Mutating a minibinder against a bacterial ASCH domain-containing protein

Target, the ASCH domain-containing protein: MKRTTFWGRDENDERLVEQIMEGKKTATCTPKCWYDALPAEATEVGEMIEVFSKKGKYMCTIEITKKYELPFGQIDDETVRGENCSSYEDFRKDHIFAWEDDLKKDGVELNDHTMIVVEHFRLIK

Starting binder, 63 residues: MPPSEIRPEDVRTFDDARYVARLYFRAVVRGDREAAEALRRLLEDARRRGLSVTLGMQFNPSN

Predicted structure:
């Protein structure tokens, strides 16, 4: 079974995992260039994934319910809501903050045409 | 630590595995095939030990 963690400001910040466990976060996004570079970590619809804290504590299990690709400029409303963002503009601001500098170091510009892998999931336990 | 000096025993946490994944990315983009292969093997070893980077390569800020 695959295992993952989610972003946080430091090793004690598990706000994204808390949102998952509260049913507020049901989707996650990844730039396609990063996603495709690690094919052994790619998910499949119906796959169970164990979510851990950054300190190595088991937190919850999710099941992938949908997976598709969209340009960054065309992210759908279901994904914006699933990322627990209040608007598409907040979604953009959050992900530009999270991705732009690292993508640039990798020689990739983050713009409206940048392909994004969207994964939707539901909490199992 | 330089990428060529990372050993499997240096990859102990999910954050260690995420750092190796970023270095792997940069090696691939730069066309450094030897570095990329070494880093890929570190990630495979980490995954076998339960330190997967699935979804964890994402920077998903919350509001």
């Amino acid at each position: 079974m695959k295992r993952t963690t989610f972003w946080g400001r430091d090793e004690n910040d598990e706000r994204l995992v808390e949102q998952i466990m509260e049913g507020k976060k049901t989707a996650t996004c990844t730039p396609k260039c990063w996603y495709d570079a690690l094919p052994a970590e790619a998910t499949e619809v119906g796959e169970m994934i164990e979510v851990f804290s950054k300190k190595g504590k088991y937190m919850c299990t999710i099941e992938i319910t949908k997976k598709y690709e969209l340009p960054f400029g065309q992210i759908d409303d279901e994904t914006v809501r699933g990322e627990n963002c209040s608007s598409y503009e907040d979604f953009r601001k959050d992900h530009i903050f999270a991705w732009e500098d690292d993508l640039k170091k990798d020689g990739v510009e983050l713009n409206d045409h940048t392909m994004i892998v969207v994964e939707h999931f539901r909490l199992i336990k | 630590m330089p990428p060529s000096e990372i050993r499997p025993e240096d990859v102990r946490t999910f954050d260690d595995a995420r750092y190796v994944a970023r270095l792997y990315f940069r090696a691939v983009v730069r066309g450094d095939r030897e570095a990329a292969e070494a880093l890929r093997r570190l990630l495979e070893d980490a995954r076998r030990r339960g330190l997967s980077v699935t979804l964890g390569m994402q920077f998903n800020p919350s509001n």

The site includes a target loop from Lys2 to Trp7, a hydrophobic patch at Trp34, Ala37 and Leu38, and the acidic pair Asp102 and Asp106. The binder meets it mainly through its first helix and C-terminal loop. None of these binders has been made or tested, so all structures and binding effects are predictions.

Each candidate is compared with the parent sequence, the best design so far. Mutated residues are always the binder's, and the partners they contact are the target's.

1. Are Phe14 to Glu, Met57 to Phe and Asn60 to Asp together likely to hurt the interaction? Result: Yes, they are predicted to hurt it. In the parent, Phe14 rests against target Arg3, Thr5 and Phe52, and Met57 against Trp34. The candidate cannot be placed reliably. Replacing a packed ring with a charge is a plausible cause, but no mutation is isolated.

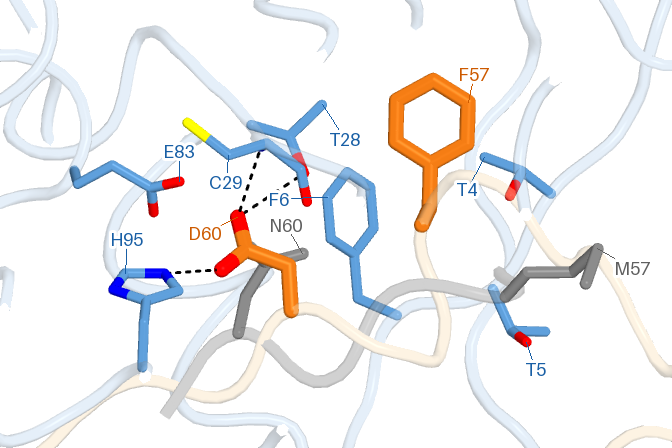
Asn60 to Asp and Met57 to Phe near target Phe6, Thr28 and His95, with old side chains gray, new ones orange and target residues blue. The close-ups each come from a single predicted structure, whose polar contacts are dashed; the text follows the consensus of the predictions, so the two can differ.

2. What consequence does Gly56 to His have for binding? Result: Essentially none is predicted. This loop glycine has no steady partner, and histidine only grazes target Thr30 and Trp34, while binder Arg26 and Ser52 lose some packing. The parent sequence stays.

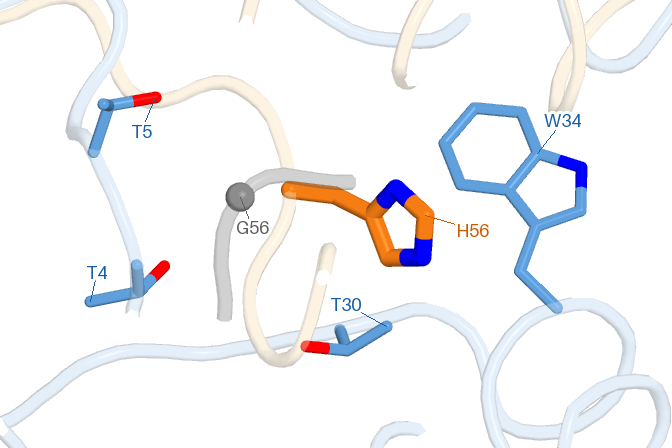
Gly56 to His near target Thr30 and Trp34.

3. Which direction does affinity move with Arg18 to Pro? Result: Sharply downward, by prediction. Arg18, in the first helix, hydrogen-bonds to target Thr5, and the candidate has no dependable binding mode. Proline cannot donate that bond and probably also distorts the helix.

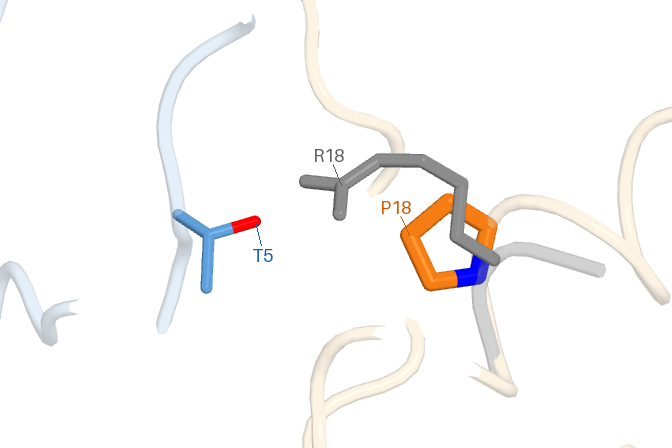
Arg18 to Pro beside target Thr5.

4. Do Thr54 to Ile, Met57 to Ile and Gln58 to Met make this a weaker binder? Result: Yes, it is modelled as weaker. Ile54 packs against target Lys2, Thr4 and Ile49, and residue 57 leaves Trp34 for the stretch from Thr4 to Trp7. However, the hydrogen bonds from Thr54 to Glu41 and from Gln58 to Thr28 disappear. The greasier loop apparently fails to repay those polar losses.

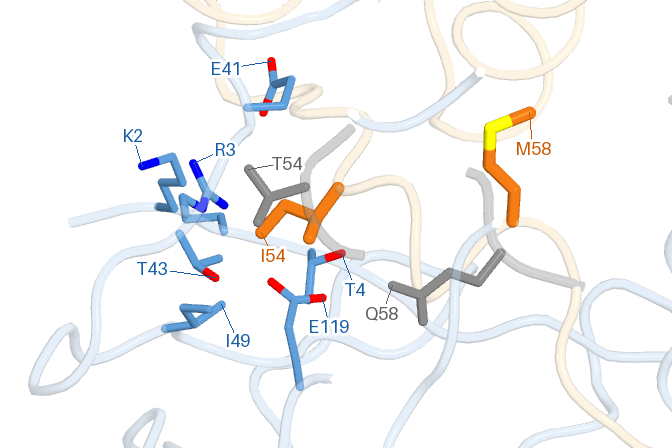
Thr54 to Ile and Gln58 to Met near target Lys2, Glu41 and Ile49.

5. Is Arg26 to Pro likely to hurt the interaction? Result: Yes, it is expected to. Arg26 lies along target Lys105 and forms a salt bridge with Asp106. Proline still touches Asp106 but has no charge to offer, and it may strain the first helix.

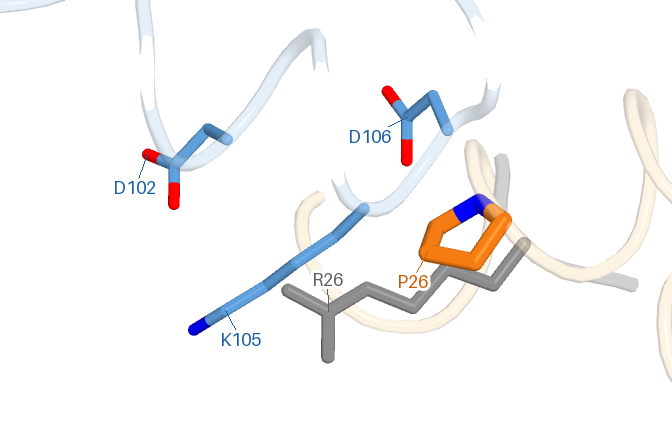
Arg26 to Pro near target Asp102, Lys105 and Asp106.

6. What consequence do Phe14 to Tyr, Asp15 to Arg and Arg47 to Tyr have? Result: Predicted binding becomes weaker. No reliable complex emerges, so the cause is uncertain. The mutations add a hydroxyl to the ring against target Phe52, put a positive charge near target Lys54, and remove the second helix's salt bridge to Glu41.

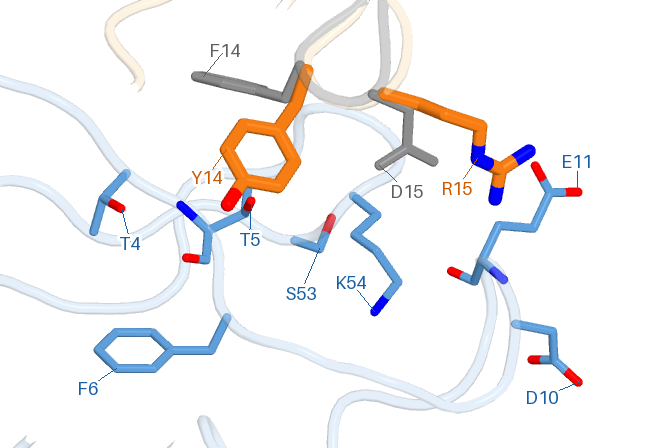
Phe14 to Tyr and Asp15 to Arg, laid onto the parent's pose, near target Thr5, Glu11 and Lys54.

7. Which direction does affinity move with Asn63 to Gln? Result: Upward, as computed. The terminal asparagine only brushes target Arg15, while the longer glutamine also reaches Gln19. Elsewhere, binder Leu55 gains packing against Ile49. These light changes do not clearly explain the gain. This candidate becomes the parent sequence.

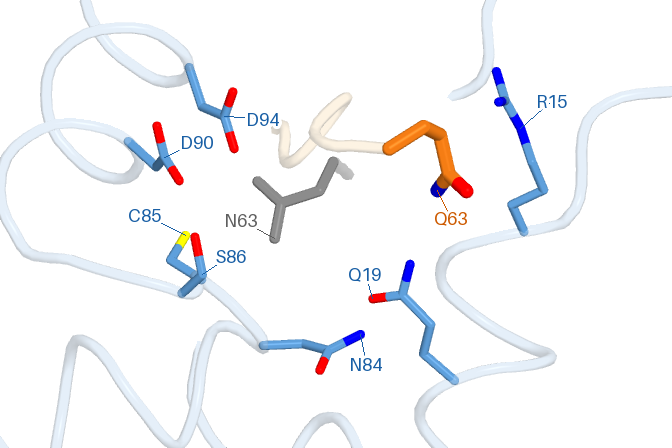
Asn63 to Gln near target Arg15 and Gln19.

8. Does Leu55 to Pro make this a weaker binder? Result: Yes, weaker in prediction. Leucine nestles among target Thr4, Thr28 and Ile49, whereas proline lies against Glu41. The binder shifts, and Arg18 loses its hydrogen bond to Thr5. In this loop sequence, the new contacts seem not to compensate.

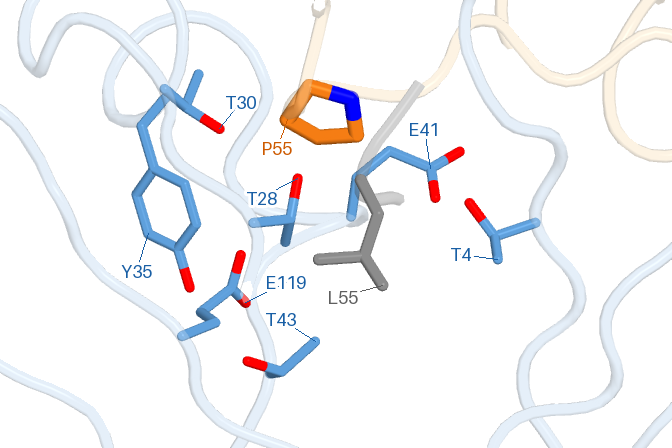
Leu55 to Pro near target Thr4, Thr28 and Glu41.

9. Are Phe14 to Asn, Arg22 to Met and Arg26 to Lys likely to hurt the interaction? Result: Yes, the predicted harm is large. The parent's Phe14 covers target Arg3 to Thr5 and Phe52, and both arginines pair with Asp106. The candidate finds no trustworthy placement. Losing the ring and reducing the charge facing the acidic pair could both contribute.

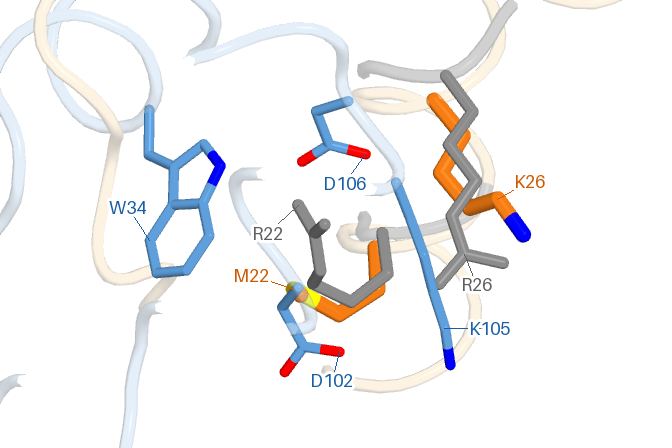
Arg26 to Lys and Arg22 to Met, laid onto the parent's pose, near target Trp34, Asp102 and Asp106.

10. What consequence does Pro61 to Gly have? Result: Modelled binding becomes weaker. Proline sits against target Asp94, while glycine merely skims Trp7. New contacts appear elsewhere, but a more flexible loop probably costs more to hold in place.

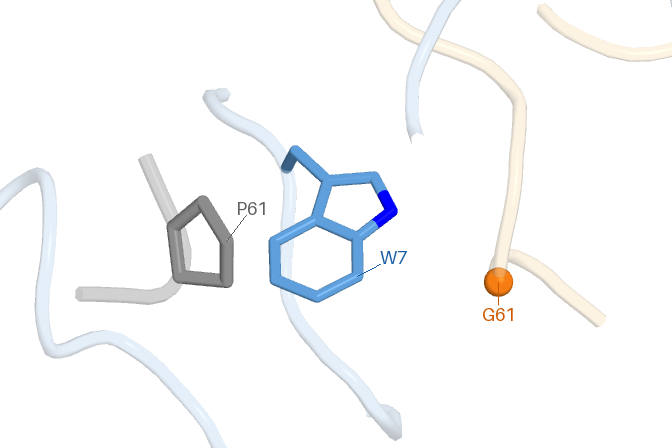
Pro61 to Gly near target Trp7, with the old binder laid onto the new pose.

11. Which way does affinity move with Arg18 to Leu, Phe25 to Leu and Ser62 to Thr? Result: Downward, by prediction. Residue 18 loses its bond to target Thr5. Of Phe25's partners, Cys33, Trp34, Ala37 and Asp106, leucine keeps only Trp34. Residue 62 trades hydrogen bonds to Asp94 for packing against Leu16. The binder also shifts, and the blame cannot be apportioned.

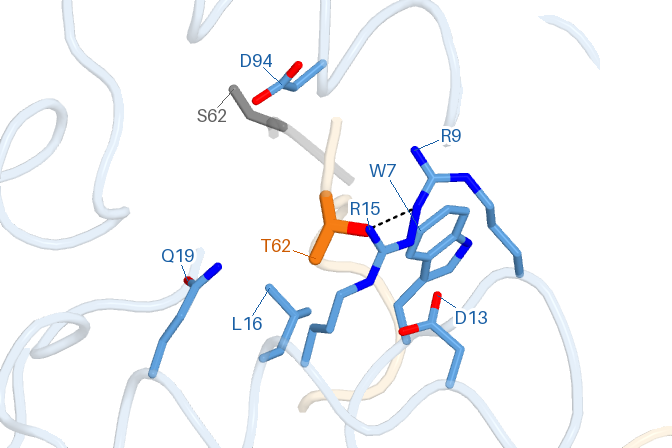
Ser62 to Thr near target Leu16 and Asp94.

12. Do Ser52 to Asn, Leu55 to Pro and Ser62 to Asn make this a weaker binder? Result: Not weaker; it is in fact predicted to be stronger. As the binder repositions, residue 52 switches its hydrogen bond from the backbone of target Arg3 to Glu41. Pro55 settles against Tyr35 and Leu38, and Asn62 leaves Asp94 to touch Leu16 and bond with Gln19. Pro55 alone was unfavorable in this same parent, so its effect may depend on one or both asparagines. All three mutations are carried forward.

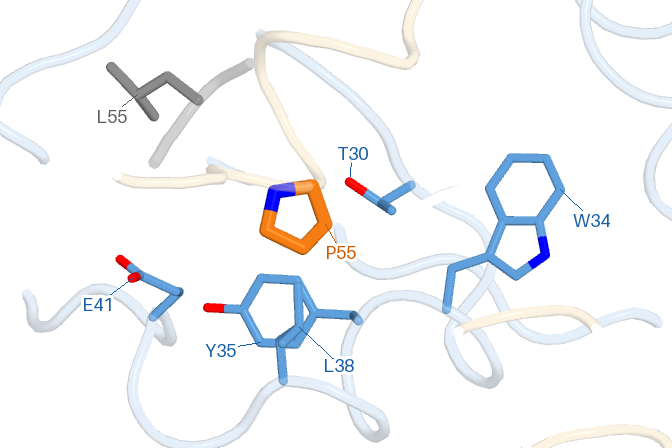
Leu55 to Pro near target Tyr35 and Leu38, with the old binder laid onto the new pose.

13. Are Asp15 to His, Asn52 to Ala and Gln63 to Lys likely to hurt the interaction? Result: Yes, severely, as computed. The mutations remove an acid near target Lys54, the amide that bonds to Glu41, and the glutamine now resting on Asp94. With no credible complex to inspect, any of them could be responsible.

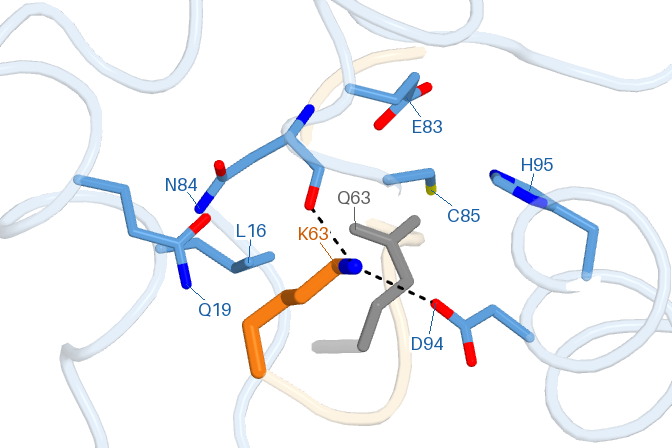
Gln63 to Lys near target Gln19, Glu83 and Asp94.

14. What consequence does Phe14 to His have? Result: Predicted binding becomes much weaker. Phe14 packs only against target Thr5 in this parent, yet the candidate cannot be positioned with confidence. This single mutation suggests that the position needs a nonpolar side chain, consistent with the candidates carrying Glu, Tyr or Asn there.

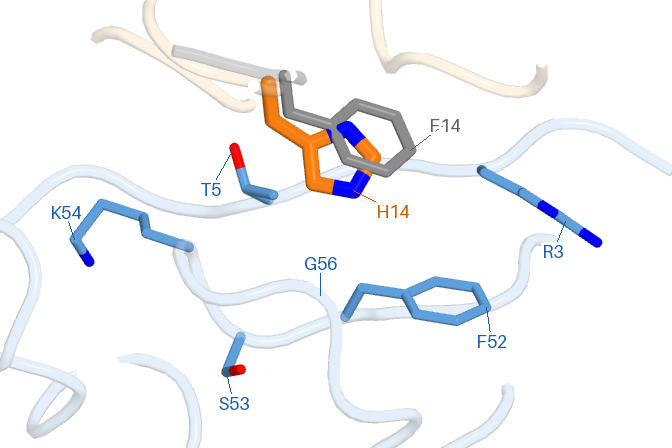
Phe14 to His near target Arg3, Thr5 and Phe52.

15. Which direction does affinity move with Gly56 to Phe? Result: Steeply downward, as modelled. The Gly56 backbone now hydrogen-bonds to target Thr28 and Thr30. Phenylalanine instead packs against Thr4, Phe6, Thr28 and Glu119, the binder moves, and Arg22 loses its salt bridge to Asp106. Histidine may have been tolerated earlier because the glycine had no such bonds to lose.

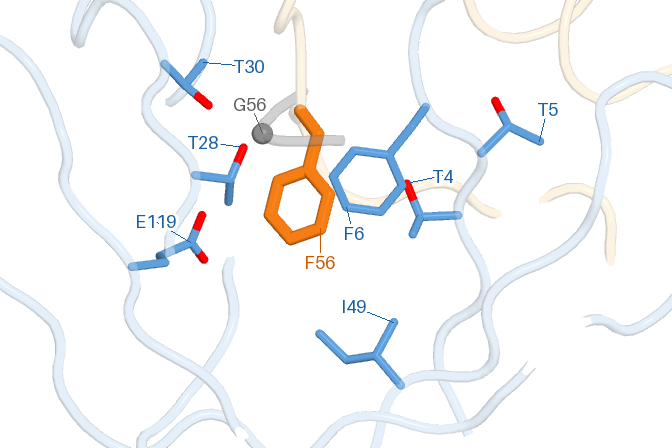
Gly56 to Phe near target Phe6, Thr28 and Thr30.

16. Does Phe25 to Ser make this a weaker binder? Result: Yes, far weaker in prediction. Phe25 projects from the first helix onto target Trp34, Ala37 and Leu38. With serine no reliable arrangement emerges, probably because a small polar group cannot cover this hydrophobic patch.

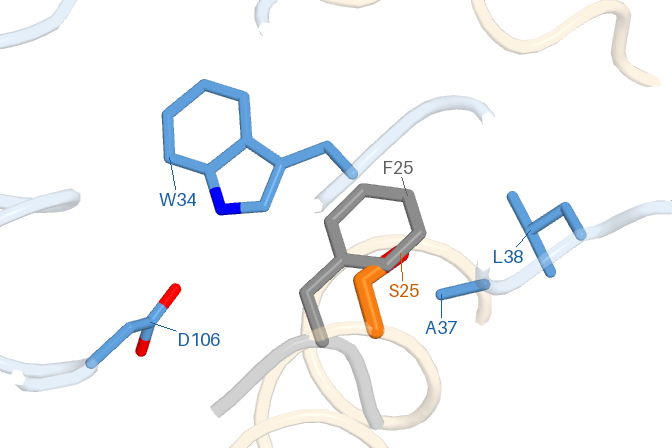
Phe25 to Ser near target Trp34, Ala37 and Leu38.

17. Is Phe25 to Ile likely to hurt the interaction? Result: No, it is predicted to help greatly. Isoleucine keeps the same target partners, Trp34, Ala37 and Leu38. Binder Phe14 regains Thr4 and Phe52, and Asp15 forms a salt bridge with Lys54, although Arg47 loses its bridge to Glu41. The compact branched side chain may let the whole helix seat better. The mutation is kept.

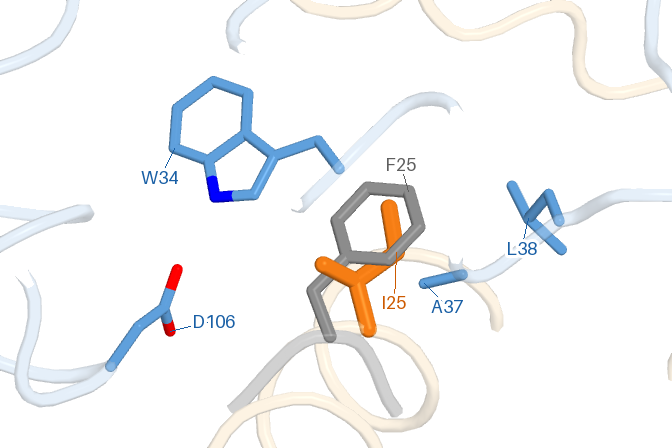
Phe25 to Ile near target Trp34, Ala37 and Leu38.

This last candidate is the best overall, with predicted binding far better than at the start. It carries Phe25 to Ile, Ser52 to Asn, Leu55 to Pro, Ser62 to Asn and Asn63 to Gln.

Final binder: MPPSEIRPEDVRTFDDARYVARLYIRAVVRGDREAAEALRRLLEDARRRGLNVTPGMQFNPNQ

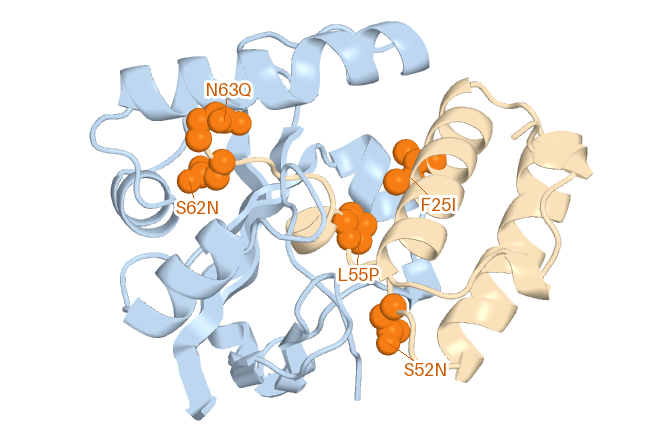
The final complex, with the target pale blue, the binder pale orange and side chains that differ from the start as orange spheres.

On the binder's first helix, the predictions favor two nonpolar anchors: Phe14 against target Thr5 and Phe52, and Ile25 on target Trp34, Ala37 and Leu38. Complementary charges accompany them, with binder Arg22 and Arg26 facing the target's acidic pair and Asp15 facing target Lys54.

In the binder's loop, they favor Gly56, whose backbone bonds to target Thr28 and Thr30, a rigid Pro61 and a terminal Gln63. Asn52, Pro55 and Asn62 are supported only as a set. The predictions argue against polar replacements at either anchor, proline at helix positions 18 or 26, bulk at 56 once its backbone is engaged, and, less certainly, exchanging the loop's hydrogen-bonding side chains for hydrophobic ones.